Student: The target is 50S ribosomal protein L29 from Beijerinckiaceae: MTPEHEFIEDLIEIRSKLKKQLGLIEAGKMGTGGAVAASASEATKARLKRLIEDFNDLLKENASADRT

The starting antibody Fv, numbered sequentially along each chain, is: VH: QVQLVQSGAEVKKPGASVKVSCKASGYTFDFSITHWVRQAPGQGLEWMGTILVILGYTNYAQKFQGRVSMTRDTSTSTVYMELSSLRYEDTAVYYCARFDFSLDGDESYYFEEDLEYWGQGTLVTVSS VL: QSVLTQPASVSGSPGQSITISCTGTSSDVGNYDRISWYQQHPGKAPKLMIYEGKERPSGVSSRFSGSKSGNTASLTISGLQAEDEADYYCFSETIVRRSVFGGGTKLTVL

Modelled complex:
Amino acid sequence: MTPEHEFIEDLIEIRSKLKKQLGLIEAGKMGTGGAVAASASEATKARLKRLIEDFNDLLKENASADRT
Amino acid sequence: QVQLVQSGAEVKKPGASVKVSCKASGYTFDFSITHWVRQAPGQGLEWMGTILVILGYTNYAQKFQGRVSMTRDTSTSTVYMELSSLRYEDTAVYYCARFDFSLDGDESYYFEEDLEYWGQGTLVTVSS
Amino acid sequence: QSVLTQPASVSGSPGQSITISCTGTSSDVGNYDRISWYQQHPGKAPKLMIYEGKERPSGVSSRFSGSKSGNTASLTISGLQAEDEADYYCFSETIVRRSVFGGGTKLTVL
């Protein structure tokens, strides 16, 4: 519909992909493209959790802006 | 290898504008977060703002609101920082720093390497 | 107002351990998983030493460690070496809210 609606949908989709990647790492089923060492998964999980939190914050700010 | 190459040094007069470029080479430009950071001579690091490259979303430090603009051009893998109404105290080395996260549309995402890269810095001198 | 306070300088002898502090408000430092530490040698871009409070990037010596106590994040360097002489910055990062650097700490190895 609007550029603002498309932006929010894109945020939701990116956050969903980050959550899925985190879930795969937590389940020991890291994705394709290369081998993942177990120690690297702890650092990667921490960074993914931080990014997901940042996207949650972006969605909160943009949902409030949309209501004006 | 991922590398960030910045545009060359600039000399500007007070009141002018400067636009610094930061070109990524290697891969995966779309899924990155770029910070712009400056350092005046003999001073510490100062965060200026952030661009989420995939969406063009920007967040600027309050000090620079109204004077800074951060943009990207995905066709050239380049991020830009433009600072207007230059003052003598804007004399600094300006860095771009990039944080990647690896995503694709088909479920292949992972972090394999260090996700932070810094450009070489761009000296901007403001003098009359 | 987010302010990250670091000592202006610290010093140590080769082989010793030193700790650099980074103190802020509970909103900045209370989430130590967001604190990064950067090393900067003269004339060079900063280098990431610690991220997410305590994680080391690949290629960073295990002599570098991050920790927290209350509203203070700390970088500890053990087995000091001459090449550790540099400026060190803590950084609180977010995409949405204000990111901020600490004022920096000059480490001298005597």

Tutor: All structures and binding outcomes here are computed predictions, not measurements.

Student: What happens to binding with valine in place of heavy-chain Ser102?

Tutor: It likely stays put, so the starting design remains the baseline. In CDR-H3, serine only grazes target Gln21, while valine gains a backbone hydrogen bond with it. Contacts lost elsewhere, with target Ile14, Asp54 and Glu61, may offset that.

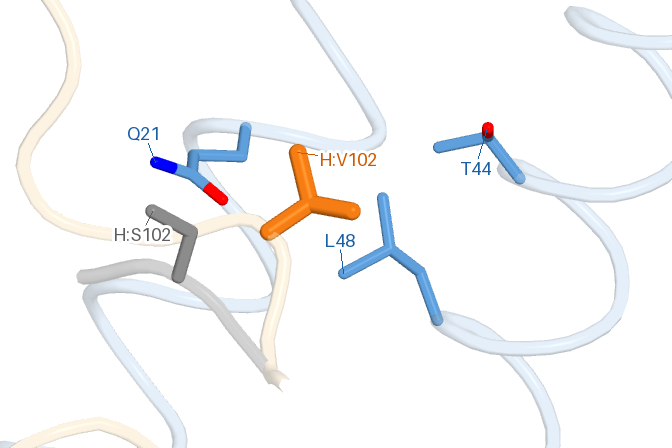
Valine (orange) in place of heavy-chain Ser102 (gray), with target Gln21, Thr44 and Leu48 in blue. Here and below, any dashes link polar atoms that lie close in one sampled model; the text counts only contacts that most of the models share.

Student: Does tryptophan in place of heavy-chain Phe99 leave binding increased, decreased or unchanged?

Tutor: Increased, by prediction, and this becomes the baseline. Both rings rest against target Arg47 from CDR-H3, but the pose shifts: heavy-chain Phe31 now meets target Ile14 and Phe55, and light-chain Glu93 presses against target Arg50. The larger ring may help by reseating the antibody.

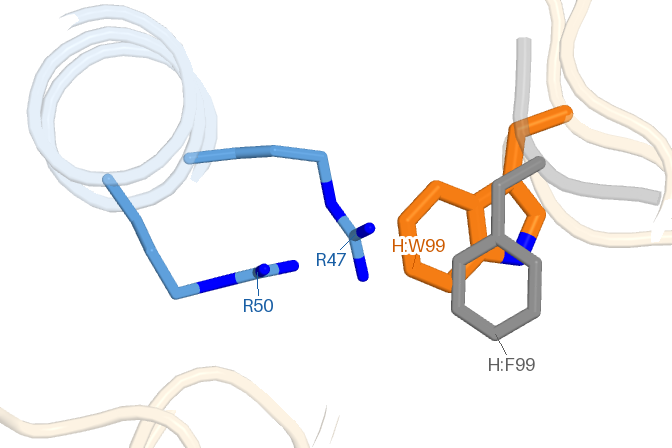
Tryptophan in place of heavy-chain Phe99, with target Arg47 and Arg50.

Student: Would leucine in place of heavy-chain Phe111 improve on the baseline?

Tutor: No, it's a predicted lateral change and isn't kept. This CDR-H3 phenylalanine has no consistent partner in the current pose. Leucine reaches target Val36, but light-chain Glu93 loses its packing against target Arg50.

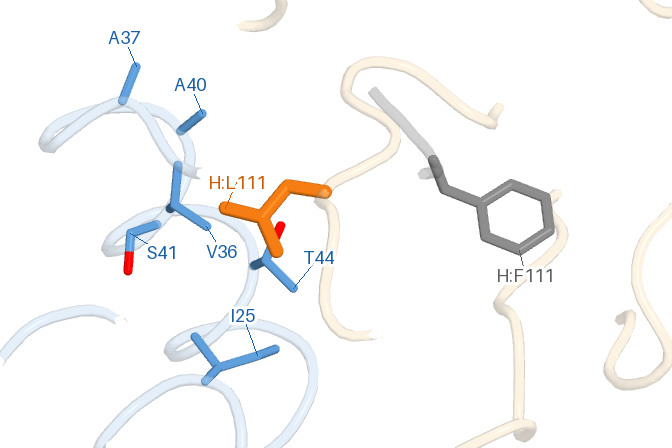
Leucine in place of heavy-chain Phe111, poses overlaid, with target Val36, Ala40 and Thr44.

Student: How does binding respond to histidine in place of heavy-chain Tyr57?

Tutor: It likely holds level, and tyrosine stays. Either CDR-H2 ring lies against target Phe7 and Leu58, suggesting that a smaller, more polar ring suffices. Light-chain Glu93 loses packing with target Arg50, and light-chain Ile95 a backbone hydrogen bond with target Asp54, without evident cost.

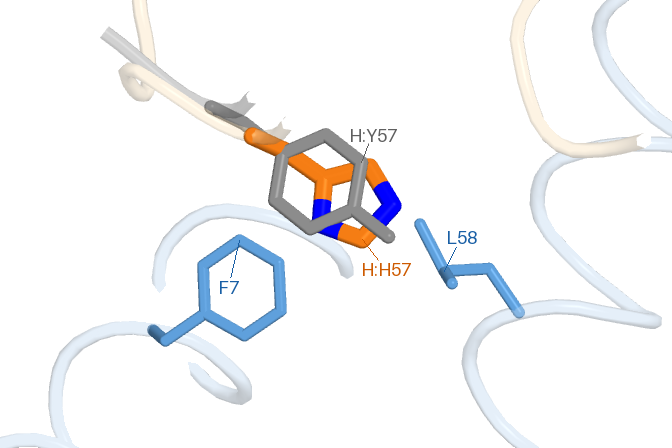
Histidine in place of heavy-chain Tyr57, with target Phe7 and Leu58.

Student: How would you classify binding with phenylalanine in place of light-chain Glu55?

Tutor: As a predicted increase, so the edit carries forward. In CDR-L2, glutamate lies against target Ala43 and Ala46. Phenylalanine keeps both and adds target Glu42, although light-chain Glu52 loses target Ala46. An uncharged ring plausibly suits two alanines and an acidic neighbour better than another acid does.

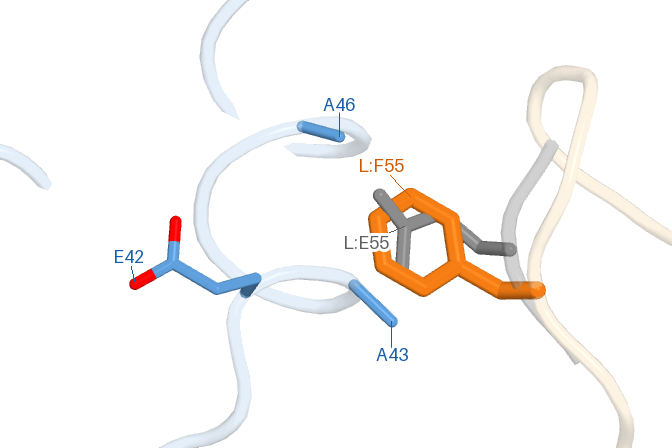
Phenylalanine in place of light-chain Glu55, with target Glu42, Ala43 and Ala46.

Student: On this baseline, would leucine in place of heavy-chain Phe111 be an improvement?

Tutor: No, the prediction is a sideways move, so phenylalanine stays. It still lacks a stable contact, and leucine only brushes target Ala40 and Thr44, probably burying little surface.

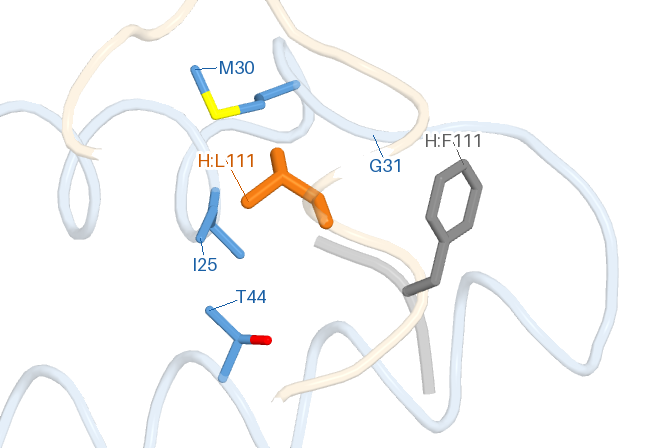
Leucine in place of heavy-chain Phe111, poses overlaid, with target Ile25, Met30 and Thr44.

Student: What happens with threonine in place of heavy-chain Asp106?

Tutor: Binding likely stays put, and the baseline stands. This CDR-H3 aspartate has no lasting target contact, and threonine just skims target Thr32. Heavy-chain Trp99 picks up target Leu51, with no clear benefit.

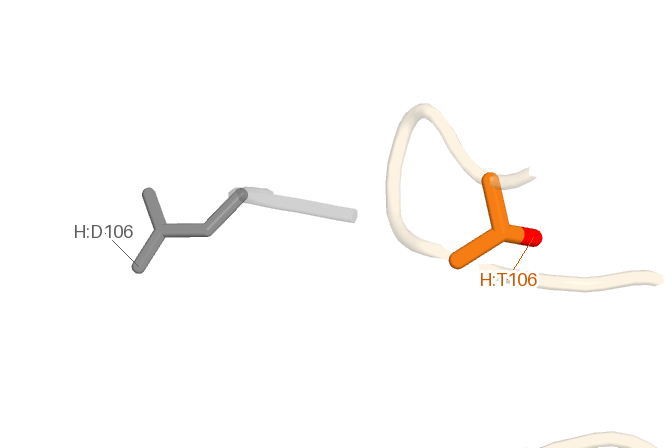
Threonine in place of heavy-chain Asp106, poses overlaid, with no target residue near enough to draw.

Student: And arginine in place of heavy-chain Asp106: increased, decreased or unchanged?

Tutor: Unchanged in the prediction, so it isn't adopted. Arginine scarcely reaches target Met30 and Gly31. Since neither removing nor reversing the charge matters, this side chain seems peripheral.

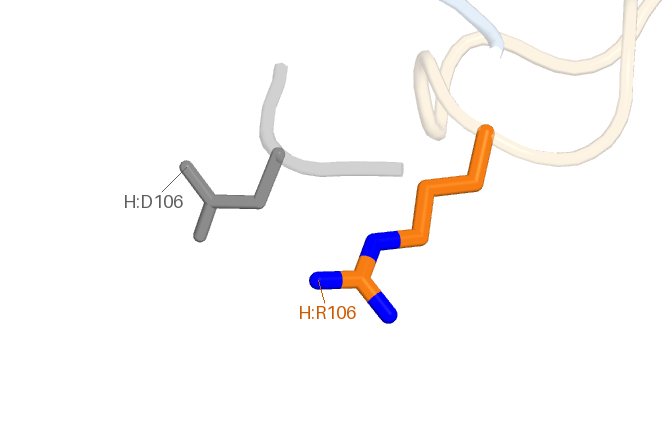
Arginine in place of heavy-chain Asp106, poses overlaid, with no target residue near enough to draw.

Student: Would a candidate with serine in place of light-chain Val96 beat the baseline?

Tutor: Yes, it's a predicted improvement and the new baseline. In CDR-L3, serine retains valine's packing against target Asp54 and Leu58 and adds a hydrogen bond to that aspartate. A small polar residue may suit this acidic stretch of helix.

Other contacts move too. Heavy-chain Trp99 gains target Leu51, while some contacts with target Ala46, Arg47 and Arg50 disappear, and light-chain Arg34 approaches the similarly charged target Arg50.

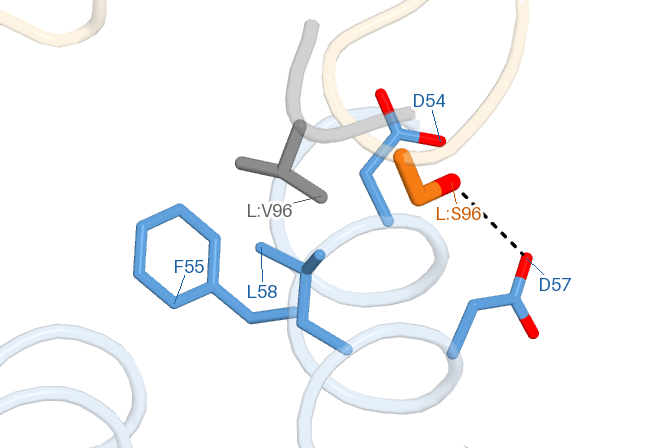
Serine in place of light-chain Val96, with target Asp54, Asp57 and Leu58.

Student: What happens when one candidate combines arginine in place of heavy-chain Leu55, glutamate in place of heavy-chain Asp106, tyrosine in place of heavy-chain Leu115 and arginine in place of light-chain Ser96?

Tutor: Binding likely goes down sharply, and none is kept. Heavy-chain Leu55, in CDR-H2, covers target Phe7, Asp10 and Ile14; arginine forms a salt bridge with the aspartate but abandons both hydrophobic partners. Light-chain Arg96 trades the hydrogen bond to target Asp54 for salt bridges with target Asp57 and Glu61, and light-chain Ile95 moves from target Leu51 to Phe55. The other two edited residues hardly meet the target before or after.

Lost hydrophobic packing may outweigh the new charge pairs, but no single edit can be blamed.

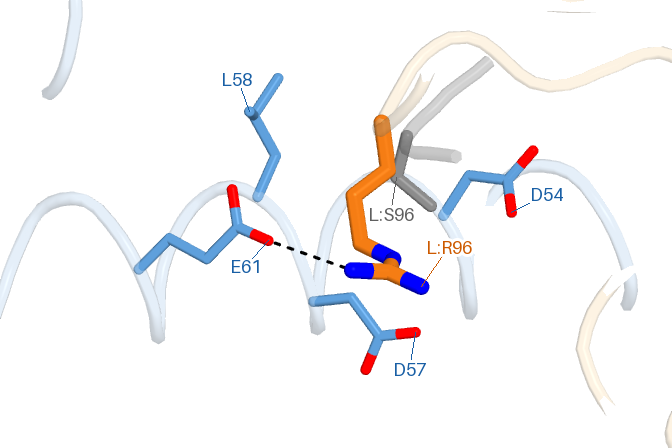
Arginine in place of light-chain Ser96, with target Asp54, Asp57, Leu58 and Glu61.

Student: How would you classify the effect of glutamate in place of heavy-chain Tyr109?

Tutor: Predicted binding is unchanged, and tyrosine stays. Its ring leans from CDR-H3 onto Met30 in a target loop, whereas glutamate finds no regular partner. That contact appears dispensable.

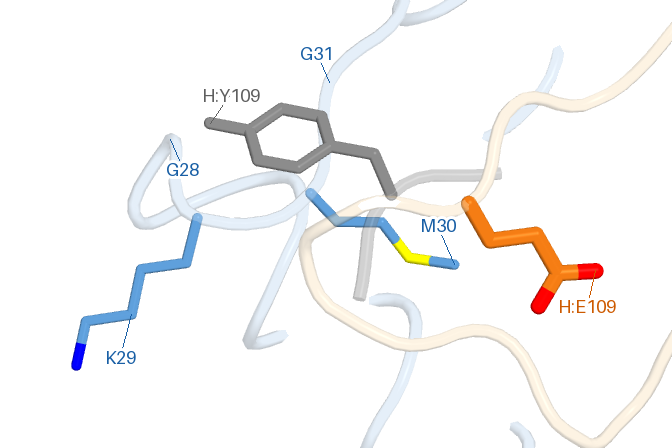
Glutamate in place of heavy-chain Tyr109, with target Lys29 and Met30.

Student: Would leucine in place of heavy-chain Phe111 improve the present baseline?

Tutor: No, it's again computed as lateral and is set aside. Where phenylalanine has no settled contact, leucine makes only glancing ones with target Ala40, Thr44 and Arg47.

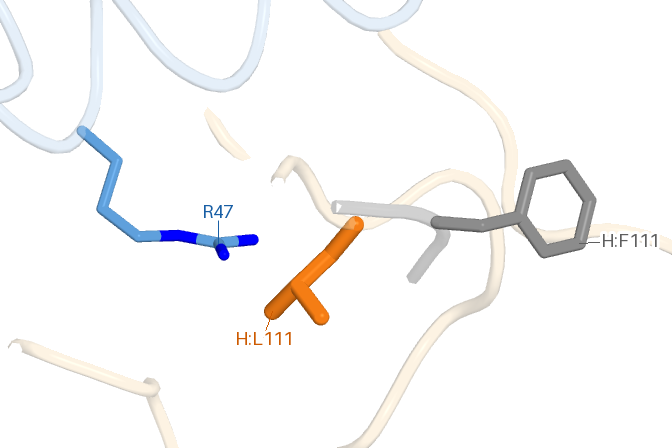
Leucine in place of heavy-chain Phe111, poses overlaid, with target Arg47.

Student: What happens with aspartate in place of heavy-chain Ser102, proline in place of heavy-chain Ser108, leucine in place of heavy-chain Phe111 and serine in place of light-chain Thr94, all together?

Tutor: Binding likely goes up, and all four join the baseline. Heavy-chain Pro108 nestles against target Leu24, Ile25 and Met30, where serine only skimmed the target loop. Heavy-chain Leu111 now lies against target Thr44 and Arg47, with a backbone hydrogen bond to the threonine. Heavy-chain position 102 loses its backbone hydrogen bond with target Gln21, while heavy-chain Tyr109 gains one. Light-chain position 94 still just grazes target Asp54.

Elsewhere, packing is gained at target Ile25 and Arg47 and lost at Ile14 and Arg50. Rigid, nonpolar proline may help settle CDR-H3, but the credit belongs to the combination; leucine alone makes no predicted difference.

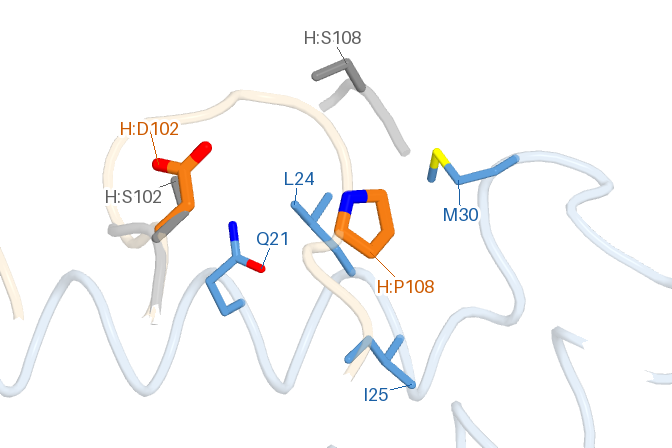
Proline in place of heavy-chain Ser108 and aspartate in place of heavy-chain Ser102, poses overlaid, with target Gln21, Leu24, Ile25 and Met30.

Student: Is binding increased, decreased or unchanged with aspartate in place of light-chain Ser96?

Tutor: Unchanged, as modelled, so serine stays. Aspartate preserves packing against target Asp54 and Leu58, but loses serine's hydrogen bonds to target Asp54 and Asp57 and puts negative charge near both and target Glu61. The contacts don't explain why this is tolerated, though those hydrogen bonds seem inessential.

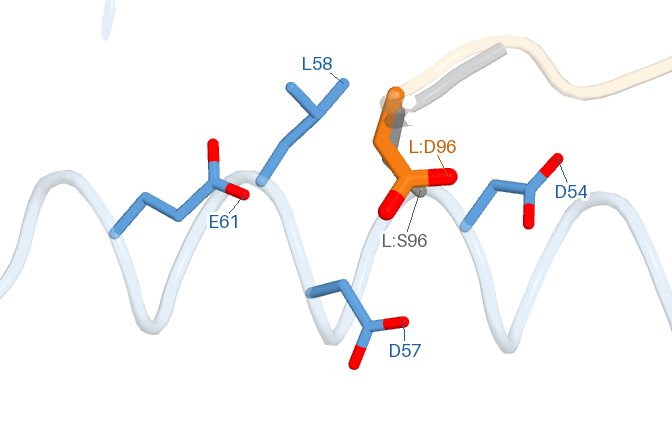
Aspartate in place of light-chain Ser96, with target Asp54, Asp57, Leu58 and Glu61.

Student: Would switching to leucine in place of light-chain Tyr32 help?

Tutor: No, it's expected to be an even trade and isn't kept. In CDR-L1, leucine still meets target Arg50 and Glu53, but lacks tyrosine's contact with target Lys49 and hydrogen bond to Glu53. A salt bridge from light-chain Arg34 to target Glu53, and light-chain Glu52 settling against target Arg50, may compensate.

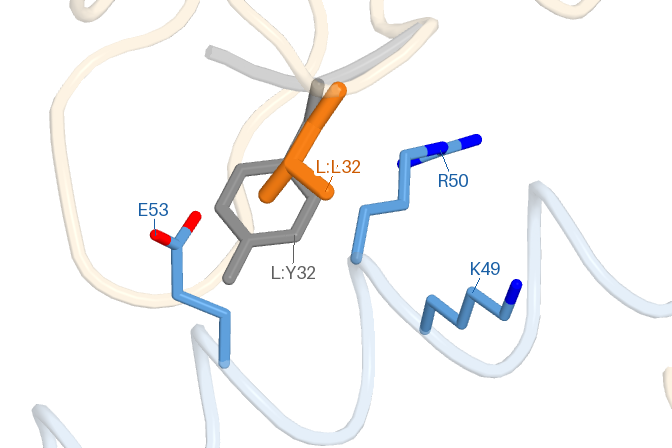
Leucine in place of light-chain Tyr32, with target Lys49, Arg50 and Glu53.

Student: What does histidine in place of light-chain Phe55 do to binding?

Tutor: It likely stays put, and phenylalanine remains. Both cover target Glu42 and Ala43, which fits the idea that a largely neutral ring serves here.

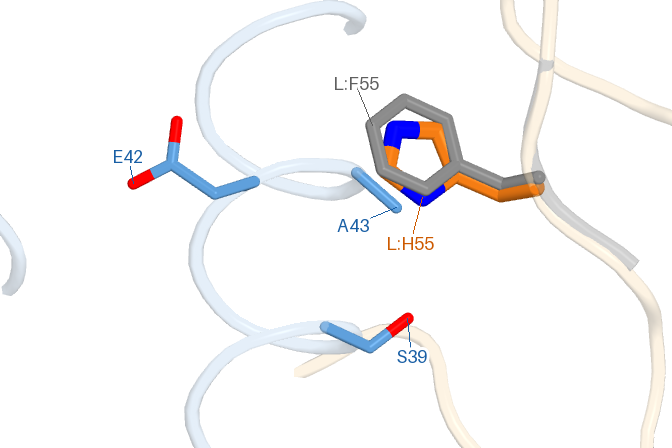
Histidine in place of light-chain Phe55, with target Ser39, Glu42 and Ala43.

Student: How would you classify methionine in place of heavy-chain Tyr110?

Tutor: As no change in predicted binding, so the baseline holds. This CDR-H3 tyrosine spans target Ile25, Ala40 and Ser41. Methionine keeps the latter two, suggesting the ring is optional.

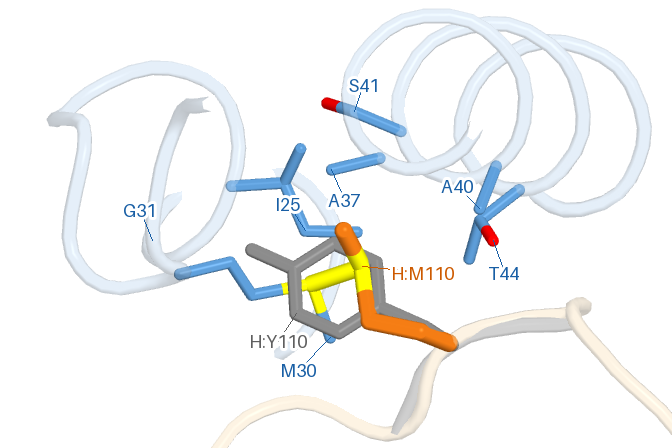
Methionine in place of heavy-chain Tyr110, with target Ile25, Ala40 and Ser41.

Student: Would valine in place of heavy-chain Tyr110 improve on the baseline?

Tutor: No, it's a predicted lateral change, and tyrosine stays. Valine keeps target Ala40 and exchanges target Ile25 and Ser41 for Val36. This surface seems to accept several hydrophobic shapes.

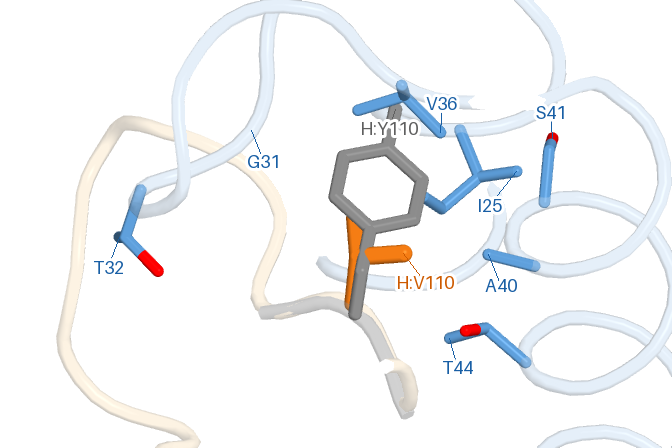
Valine in place of heavy-chain Tyr110, with target Ile25, Val36, Ala40 and Ser41.

Student: Which candidate is best overall?

Tutor: The one carrying heavy-chain Trp99, Asp102, Pro108 and Leu111 with light-chain Phe55, Ser94 and Ser96. It is predicted to bind far better than the start, with a confidently modelled interface. Its sequence is: VH: QVQLVQSGAEVKKPGASVKVSCKASGYTFDFSITHWVRQAPGQGLEWMGTILVILGYTNYAQKFQGRVSMTRDTSTSTVYMELSSLRYEDTAVYYCARWDFDLDGDEPYYLEEDLEYWGQGTLVTVSS VL: QSVLTQPASVSGSPGQSITISCTGTSSDVGNYDRISWYQQHPGKAPKLMIYEGKFRPSGVSSRFSGSKSGNTASLTISGLQAEDEADYYCFSESISRRSVFGGGTKLTVL

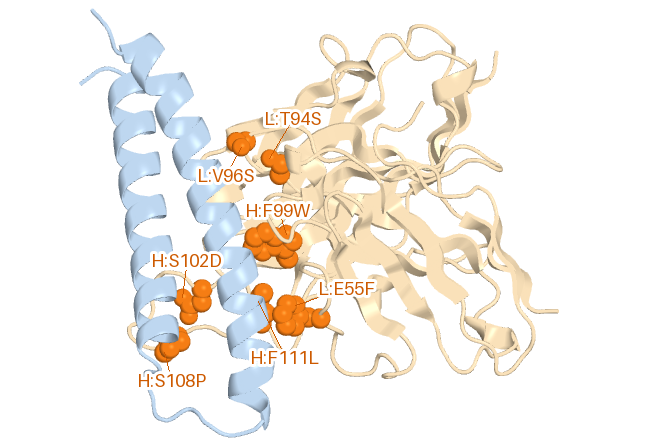
The final complex, with the target pale blue, the binder pale orange and side chains that differ from the start as orange spheres.

Student: So what does this target want from a binder?

Tutor: The predictions favor aromatic and hydrophobic side chains along its helices. Heavy-chain Phe31, Leu55 and Tyr57 cover the patch formed by target Phe7, Ile14, Phe55 and Leu58, while heavy-chain Trp99 and Phe101 cover target Arg47, Leu48 and Leu51. CDR-H3 adds backbone hydrogen bonds with target Gln21 and nonpolar contacts through heavy-chain Pro108 and Leu111, which are favored as part of a combination.

They also favor a neutral ring at light-chain position 55, beside target Glu42 and Ala43, and a small polar residue at light-chain position 96, beside target Asp54. Acidic light-chain Glu52 and Glu93 pair with target Arg50.

They argue against glutamate at light-chain position 55 and, more tentatively, against trading hydrophobic packing for salt bridges. Little is expected from lone edits at heavy-chain positions 106 and 109 to 111.